# Editing an antibody Fv against a Brucella FDX-ACB domain

The target was the FDX-ACB domain of the phenylalanine--tRNA ligase beta subunit from Brucella suis biovar 1.

Target (residues unprefixed): SLFQSLKRDYAFVVDAAVEAGNVVKAVSSADKKLIVGVQVFDIFTGASLGEGKKSIAVEVLLQPQDRTLTDEDLEALSKQIVASVAKQTGGVLR

Starting Fv (chains H: and L:, each numbered sequentially): VH: QVQLVQSGAEVKKPGSSVKVSCKASGYTFTSSTISWVRQAPGQGLEYLGYIKPFSGSTNYNEKFKGRVTITADKSTSTAYMELSSLRSEDTAVYYCARFRFGGPGEPNFDVWGQGTMVTVSS VL: DVVMTQSPLSLPVTLGQPASISCRSSQSLLVFLGIYELNWFQQRPGQSPRRLIYKASNRDSGVPDRFSGSGSGTDFTLKISRVEAEDVGVYYCMQSLYDPYTFGQGTKLEIK

The predicted pose of the binder on its target:
């Protein structure tokens, strides 16, 4: 590609029953052109998150197709990812 | 309890390689990122790269990309950093560190290894 | 690479007085809605570094409340409300948003 890929890490607090695969699907669907990979890299359960909660951290690989991403583009993407995860899993960004 | 224990100090000749180990205990090894950071004598901290043992994903500082390899062995809960084509300016203390997304009331914060001194001289 | 610039590089302080360390990044560290991937570390003489602050303003577990972080965009500040003898060391900011992660040059805090 003519444009350098980027990685972004996000972590979401979800109910313990939410499968990590559901978070991955929600993140992946936020922008199917720009997001080319989503991998879980940390699952944390602790009392600080609240009863019945866990944290799922994902690494998101971005591959721009037609331009270098601006700060505005990246903030808009984060908004889309956060909204998608909230809608599909009830998860909240940490 | 949560610990990262690094291998011992090494003296190397220019042009050779060094491989530093970082053994984790007290937590699930695949549950966070292991980063490598170095510090030359009297100097600041410099980030080398990381491995995410859960996924196998790595990233390297472009300054070192051709010379640094970071790996993990899940069966021994050990991460490794290998630096090749050593130069005198690679003389430094090398640290491994585990970073977590901590929150309010979390008793665990970031954990660093004790450091490994690598001296490159002829 | 994102360049992180600290000021001052040397900070002599009288015990019990406040201290303030500035960190500027060459790019915005905003993730989303007030969340910034800016970290502060302390390295006491002869020791490994330890994290004090994550996401610009959150104290790590076990960090005294005299330490506080603030800032947004590209400009961040670490404050120590009342410097104690144990605070002697070098302080680093680090961004963890863009690969590779990068540190500031360090600020050496000393007691006058």
């Amino acid at each position: 590609s003519l444009f350098q890929s980027l990685k972004r890490d996000y972590a979401f607090v979800v109910d313990a029953a939410v499968e990590a695969g559901n978070v991955v699907k929600a993140v992946s669907s936020a922008d199917k052109k720009l997001i080319v990979g989503v991998q879980v890299f940390d699952i944390f359960t602790g009392a600080s998150l609240g009863e019945g909660k866990k944290s799922i951290a994902v690494e998101v690989l971005l591959q721009p197709q037609d331009r270098t991403l601006t700060d505005e583009d990246l903030e808009a993407l984060s908004k889309q990812i956060v909204a998608s995860v909230a809608k599909q899993t009830g998860g909240v960004l940490r | 309890q949560v610990q990262l224990v690094q291998s011992g100090a090494e003296v190397k000749k220019p042009g050779s390689s060094v491989k530093v180990s970082c053994k984790a205990s007290g937590y699930t090894f695949t549950s966070s990122t292991i980063s490598w950071v170095r510090q030359a004598p009297g100097q600041g901290l410099e980030y080398l790269g990381y491995i995410k043992p859960f996924s196998g994903s790595t990233n390297y500082n472009e300054k070192f990309k051709g010379r640094v390899t970071i790996t993990a062995d899940k069966s021994t809960s050990t991460a490794y950093m290998e630096l090749s084509s050593l130069r005198s300016e690679d003389t430094a203390v090398y640290y491994c560190a585990r970073f977590r997304f901590g929150g309010p009331g979390e008793p665990n914060f970031d954990v660093w290894g004790q450091g490994t001194m690598v001296t490159v001289s002829s | 690479d994102v360049v992180m610039t600290q000021s001052p590089l040397s900070l002599p302080v009288t015990l019990g007085q406040p201290a303030s360390i500035s960190c500027r990044s060459s790019q915005s560290l905003l993730v989303f809605l007030g969340i910034y991937e800016l970290n502060w570390f302390q390295q006491r003489p002869g020791q490994s570094p330890r994290r004090l602050i994550y996401k610009a303003s959150n104290r790590d577990s076990g960090v005294p409340d005299r330490f506080s972080g603030s800032g947004s965009g590209t400009d961040f500040t670490l404050k120590i409300s009342r410097v104690e003898a144990e605070d002697v060391g070098v302080y680093y900011c680090m961004q963890s948003l863009y690969d590779p992660y990068t540190f500031g040059q360090g600020t050496k805090l000393e007691i006058k």

All structures and outcomes here were computed predictions, not lab measurements.

## Mutant 1

H:P104V changed a CDR-H3 proline that grazed S48, and L:V31N a CDR-L1 valine whose backbone hydrogen-bonded to S78. Compared with the starting template, the mutant lost predicted affinity.

The pose shifted: H:V104 met R94, L:N31 held no steady contact, and H:R100 left D42 and F44 to approach the like-charged R94. That trade probably hurt.

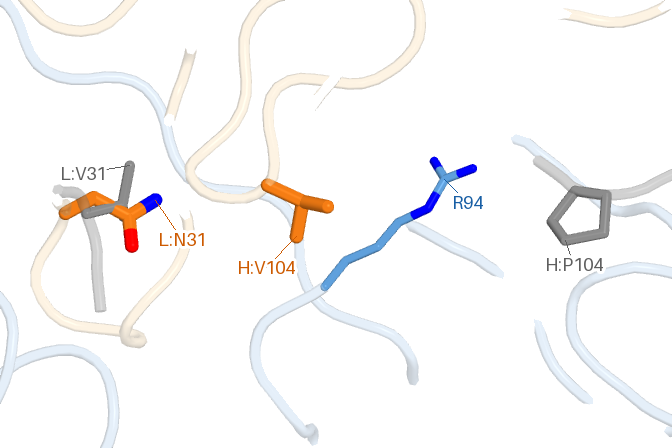
L:V31N and H:P104V with target R94, the old binder overlaid on the new pose (old side chains gray, new orange, target blue). Only one of the repeated predictions is pictured each time, with dashes for its possible hydrogen bonds; only those that persist from model to model count as bonds in the text.

## Mutant 2

H:F54V removed a CDR-H2 ring lying against V40, F41 and I43, and L:F32A a CDR-L1 ring against S78, K79, V82 and L93. L:K55E reversed a CDR-L2 charge near R94. The predicted result was a large loss.

No reliable pose emerged. Shrinking two aromatic anchors at once was a plausible cause, though the charge reversal could have contributed.

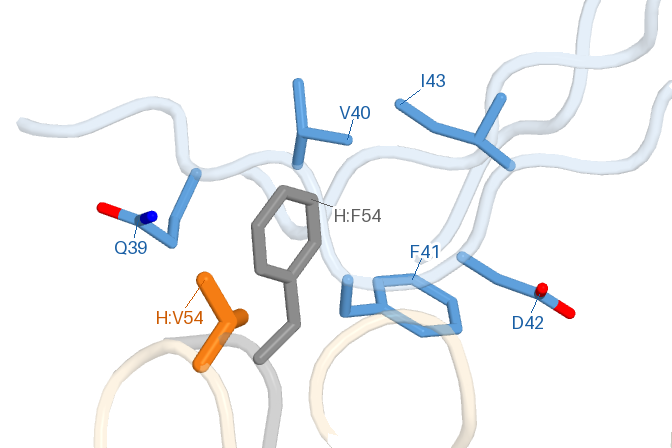
H:F54V beside target residues Q39 through I43.

## Mutant 3

H:S55I replaced a CDR-H2 serine touching Q39. H:F101I replaced a CDR-H3 residue contacting A11, F41 and R94, and L:F32Y added a hydroxyl to the ring on the S78–V82 helix. Together they increased predicted affinity, giving a new template.

H:I55 reached Q39, F41 and E59, L:Y32 kept the ring's contacts, and H:I101 only brushed A11. Better hydrophobic cover from H:I55 may have helped, but no edit was isolated.

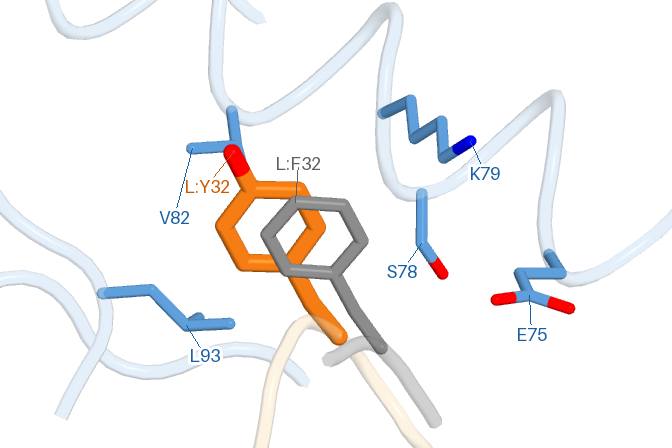
L:F32Y with target S78, K79, V82 and L93.

## Mutant 4

H:S32A altered a CDR-H1 serine skimming F41 and D42, while H:G102Y and H:P104M altered CDR-H3 residues grazing R94 and S48, respectively. Modelled affinity stayed level with the template, which was kept.

H:Y102 packed around F41 and hydrogen-bonded to D42, and the H:M104 backbone bonded to S48. The added contacts brought no evident benefit.

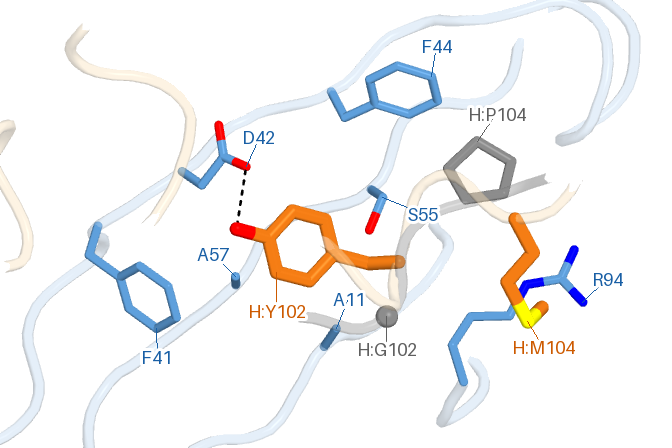
H:G102Y and H:P104M with target A11, F41, D42 and A57.

## Mutant 5

In CDR-H3, H:G103L replaced a glycine near R94 and H:F109Q a ring resting on F44. L:S96T changed a CDR-L3 residue without steady contact. The prediction was essentially no change, so the template stayed.

H:L103 covered F44, L49 and R94, perhaps offsetting the F44 packing lost by H:Q109 and H:R100. L:T96 remained uninvolved.

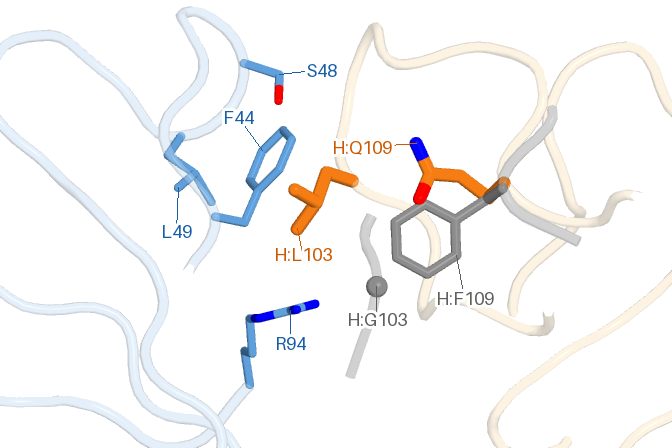
H:G103L and H:F109Q with target F44, L49 and R94, the old binder overlaid on the new pose.

## Mutant 6

H:F54K swapped out the ring on V40 and F41, and H:G103P stiffened the loop near R94. The pair left predicted affinity about the same and was dropped.

H:K54 kept both contacts, presumably through its long aliphatic stem. H:P103 reached F44, S48 and L49, while L:Y98 slipped off L74.

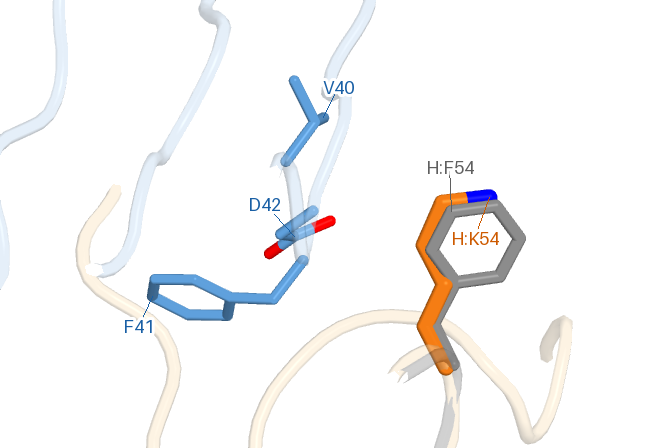
H:F54K with target V40, F41 and D42.

## Mutant 7

H:S32G removed the side chain near F41 and D42, H:F54K again replaced the ring on V40 and F41, and L:V31H changed the valine bonded to S78. Relative to the template, computed affinity hardly moved, and nothing was kept.

The H:G32 backbone bonded to D42, H:K54 maintained its packing, and L:H31 turned to R8 and D9. Lost contacts with S48, E75 and S78 may have cancelled the gains.

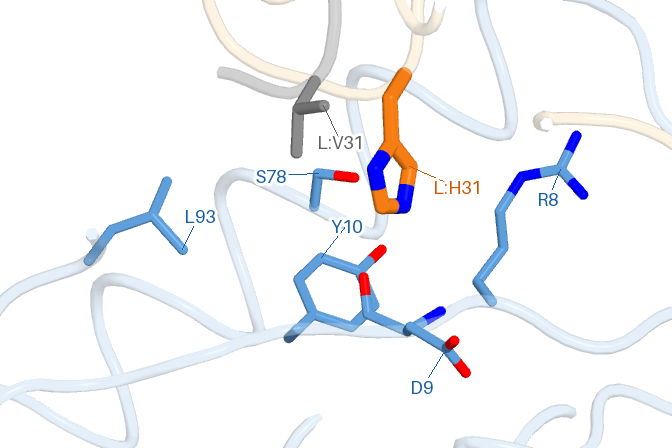
L:V31H with target R8, D9, Y10 and S78.

## Mutant 8

H:S32G returned alongside H:T33I, both at CDR-H1 positions skimming F41, with H:P107D at a CDR-H3 position lacking steady contact. The prediction was a gain, and this became the template.

The H:G32 backbone bonded to D42, H:I33 lay against F41, and H:D107 against F44. Since H:S32G had also appeared in a neutral mutant, the extra packing on these strand phenylalanines seemed the likelier explanation.

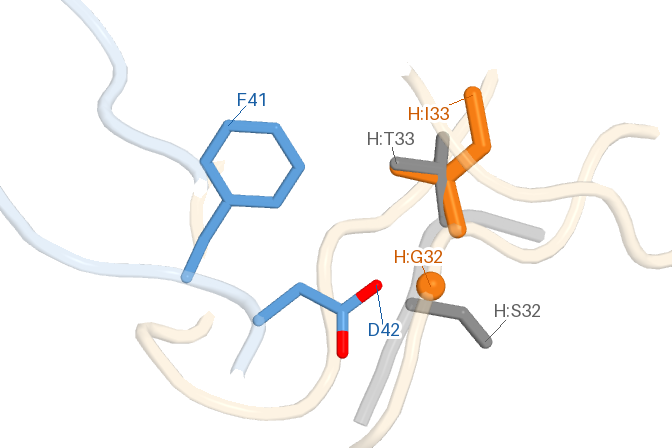
H:S32G and H:T33I with target F41 and D42.

## Mutant 9

H:G103P again replaced the glycine near R94, and L:Y98R a CDR-L3 tyrosine that hydrogen-bonded to R8 and D71 and touched L74. These edits raised predicted affinity and entered the template.

H:P103 nestled against V13, L49, S55 and R94, while L:R98 formed a salt bridge with D71. Either could have helped, although the proline had sat differently in mutant 6 without a net gain.

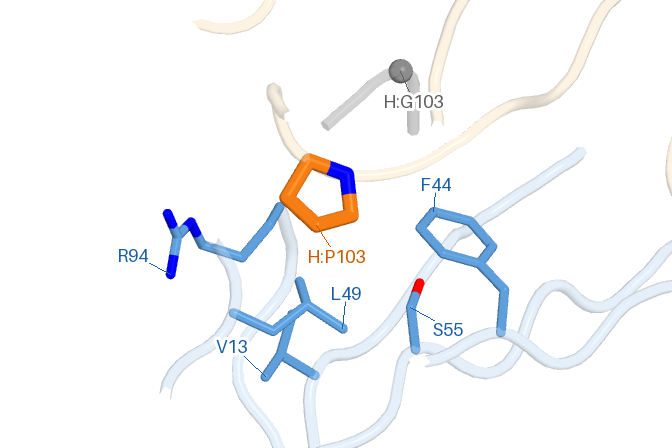
H:G103P with target V13, L49, S55 and R94, the old binder overlaid on the new pose.

## Mutant 10

H:T58D changed a CDR-H2 residue whose backbone bonded to K7, H:P103W the newly packed proline, and H:D107Y the aspartate on F44. Predicted affinity roughly matched that of the template, which stayed.

H:D58 and H:Y107 preserved their contacts. H:W103 took over D42 and F44 as H:R100 let go, apparently an even exchange.

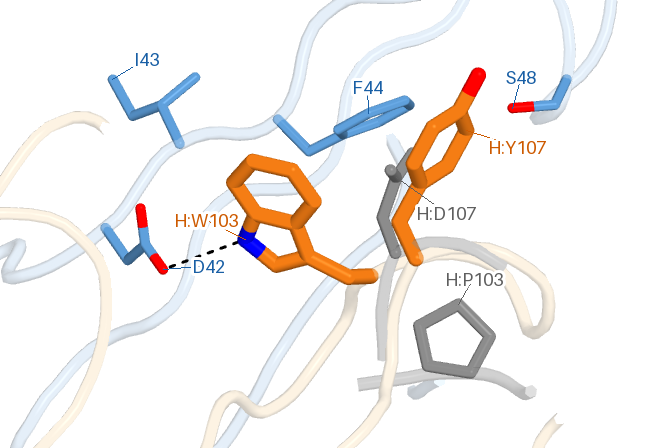
H:P103W and H:D107Y with target D42 and F44, the old binder overlaid on the new pose.

## Mutant 11

H:Y50K replaced a CDR-H2 tyrosine brushing K7 and E59, H:F54L the ring on V40 and F41, and H:P104Q a proline now backbone-bonded to S48. The computed verdict was no real change, so the template stood.

H:K50 paired with D9, but H:L54 held only F41 and H:Q104 disengaged. The salt bridge perhaps just covered those losses.

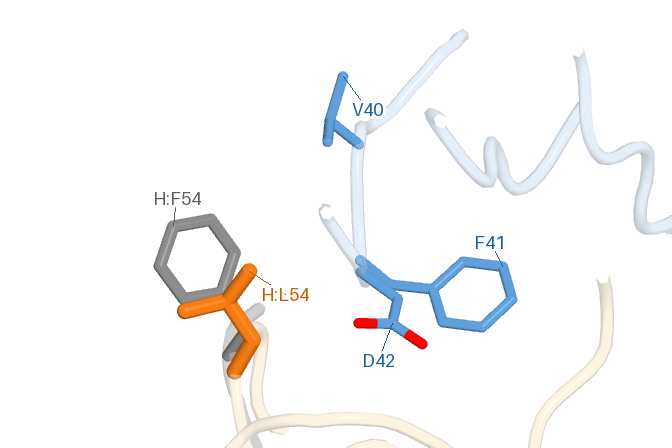
H:F54L with target V40, F41 and D42.

## Mutant 12

H:T30M altered a CDR-H1 residue grazing F41, H:D107F the aspartate on F44, and L:Y32E the ring against the helix and L93. They did not appreciably alter predicted affinity and were discarded.

H:M30 stayed peripheral and H:F107 only skimmed T45. L:E32 lost L93 and approached the like-charged E75, but its retained packing on S78, K79 and V82 may have sufficed.

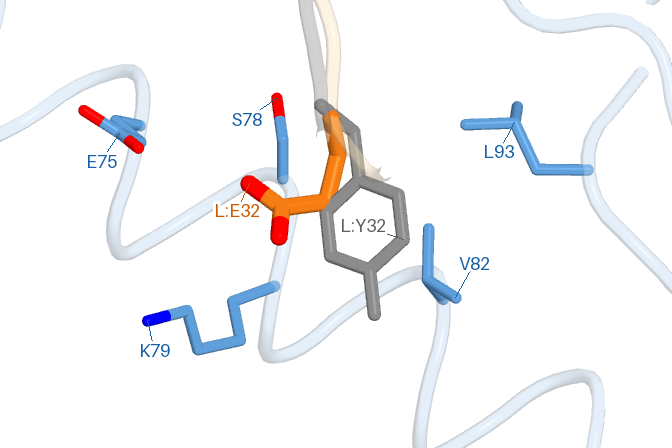
L:Y32E with target E75, S78, K79, V82 and L93.

## Mutant 13

H:F54K once more replaced the ring on V40 and F41, with H:D110Y at a CDR-H3 position off the interface. Modelled affinity was similar to the template's, and neither edit was kept.

H:K54 still touched F41, while H:Y110 found no partner. New contacts between L:S28 and D71 possibly balanced reduced packing on E59 and S55.

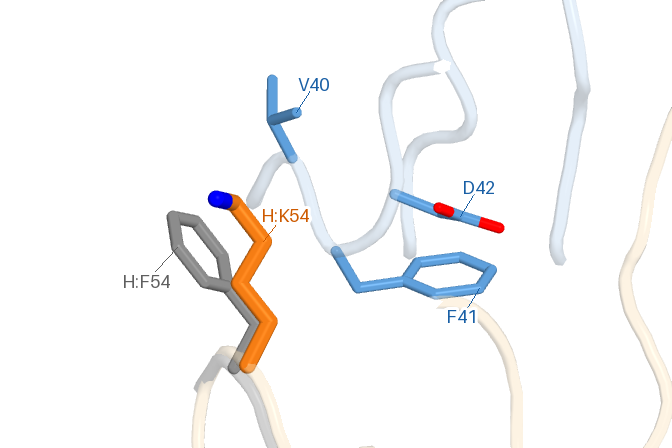
H:F54K beside target V40, F41 and D42.

## Mutant 14

H:R100N removed the CDR-H3 arginine that paired with D42 and leaned on F44. L:V31Y enlarged the valine contacting Y10 and S78. The prediction was a loss, leaving the template in place.

H:N100 made no lasting contact, and H:I33 came off F41. L:Y31 kept the valine's contacts and bonded to the D9 backbone, so the missing arginine was the likelier cause.

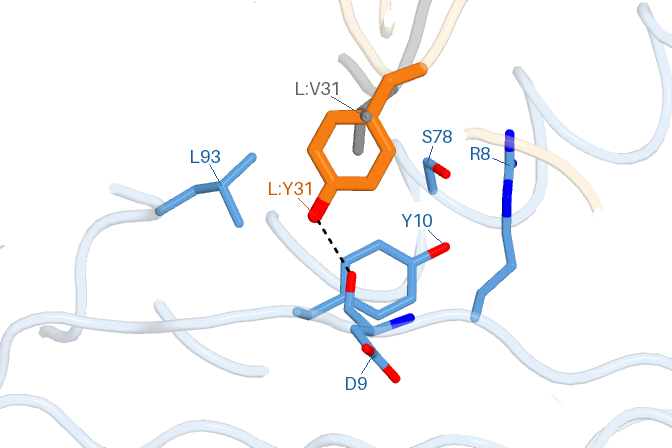
L:V31Y with target D9, Y10 and S78.

## Mutant 15

H:G32S reverted the glycine bonded to D42, H:P103L replaced the proline against V13, L49, S55 and R94, and L:V31F the valine on Y10 and S78. They left predicted affinity roughly unchanged and were not adopted.

H:S32 lost the bond, H:L103 moved to F44, and L:F31 lay on R8 and Y10. New contacts from H:G102 and H:P104 may have compensated.

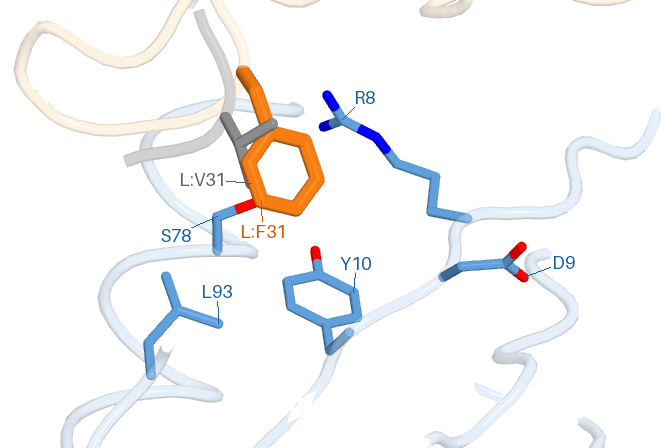
L:V31F with target R8, Y10 and S78.

## What the predictions favored

Mutant 9 was the best design, with far better predicted binding than the start. It carried H:S32G, H:T33I, H:S55I, H:F101I, H:G103P, H:P107D, L:F32Y and L:Y98R.

Final Fv: VH: QVQLVQSGAEVKKPGSSVKVSCKASGYTFTSGIISWVRQAPGQGLEYLGYIKPFIGSTNYNEKFKGRVTITADKSTSTAYMELSSLRSEDTAVYYCARFRIGPPGEDNFDVWGQGTMVTVSS VL: DVVMTQSPLSLPVTLGQPASISCRSSQSLLVYLGIYELNWFQQRPGQSPRRLIYKASNRDSGVPDRFSGSGSGTDFTLKISRVEAEDVGVYYCMQSLRDPYTFGQGTKLEIK

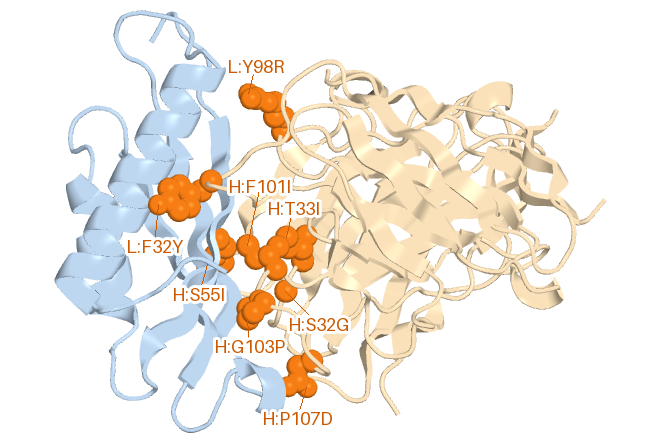
The final complex, with the target pale blue, the binder pale orange and the changed side chains as orange spheres.

Edits always came in groups, so individual preferences remained inferences. On the target's strands, the predictions favored hydrophobic cover of F41 by H:I33, H:F54, H:I55 and H:I101, with H:G32 offering its backbone to D42. Nearby, they favored H:D107 against F44 and a compact H:P103 against V13 and L49, though both positions accepted substitutes.

Around that core, the favored design met acidic residues with positive side chains: H:K52 at D9 and E59, H:R100 at D42, and L:R98 at D71.

At H:F54 and L:Y32, reach seemed more important than aromaticity, since lysine or leucine was tolerated at the former and glutamate at the latter. The predictions argued against shortening both while reversing the L:K55 charge, and against losing H:R100's hold on D42 and F44 without a replacement. Adding bulk to CDR-H3 often just rearranged contacts without a predicted gain.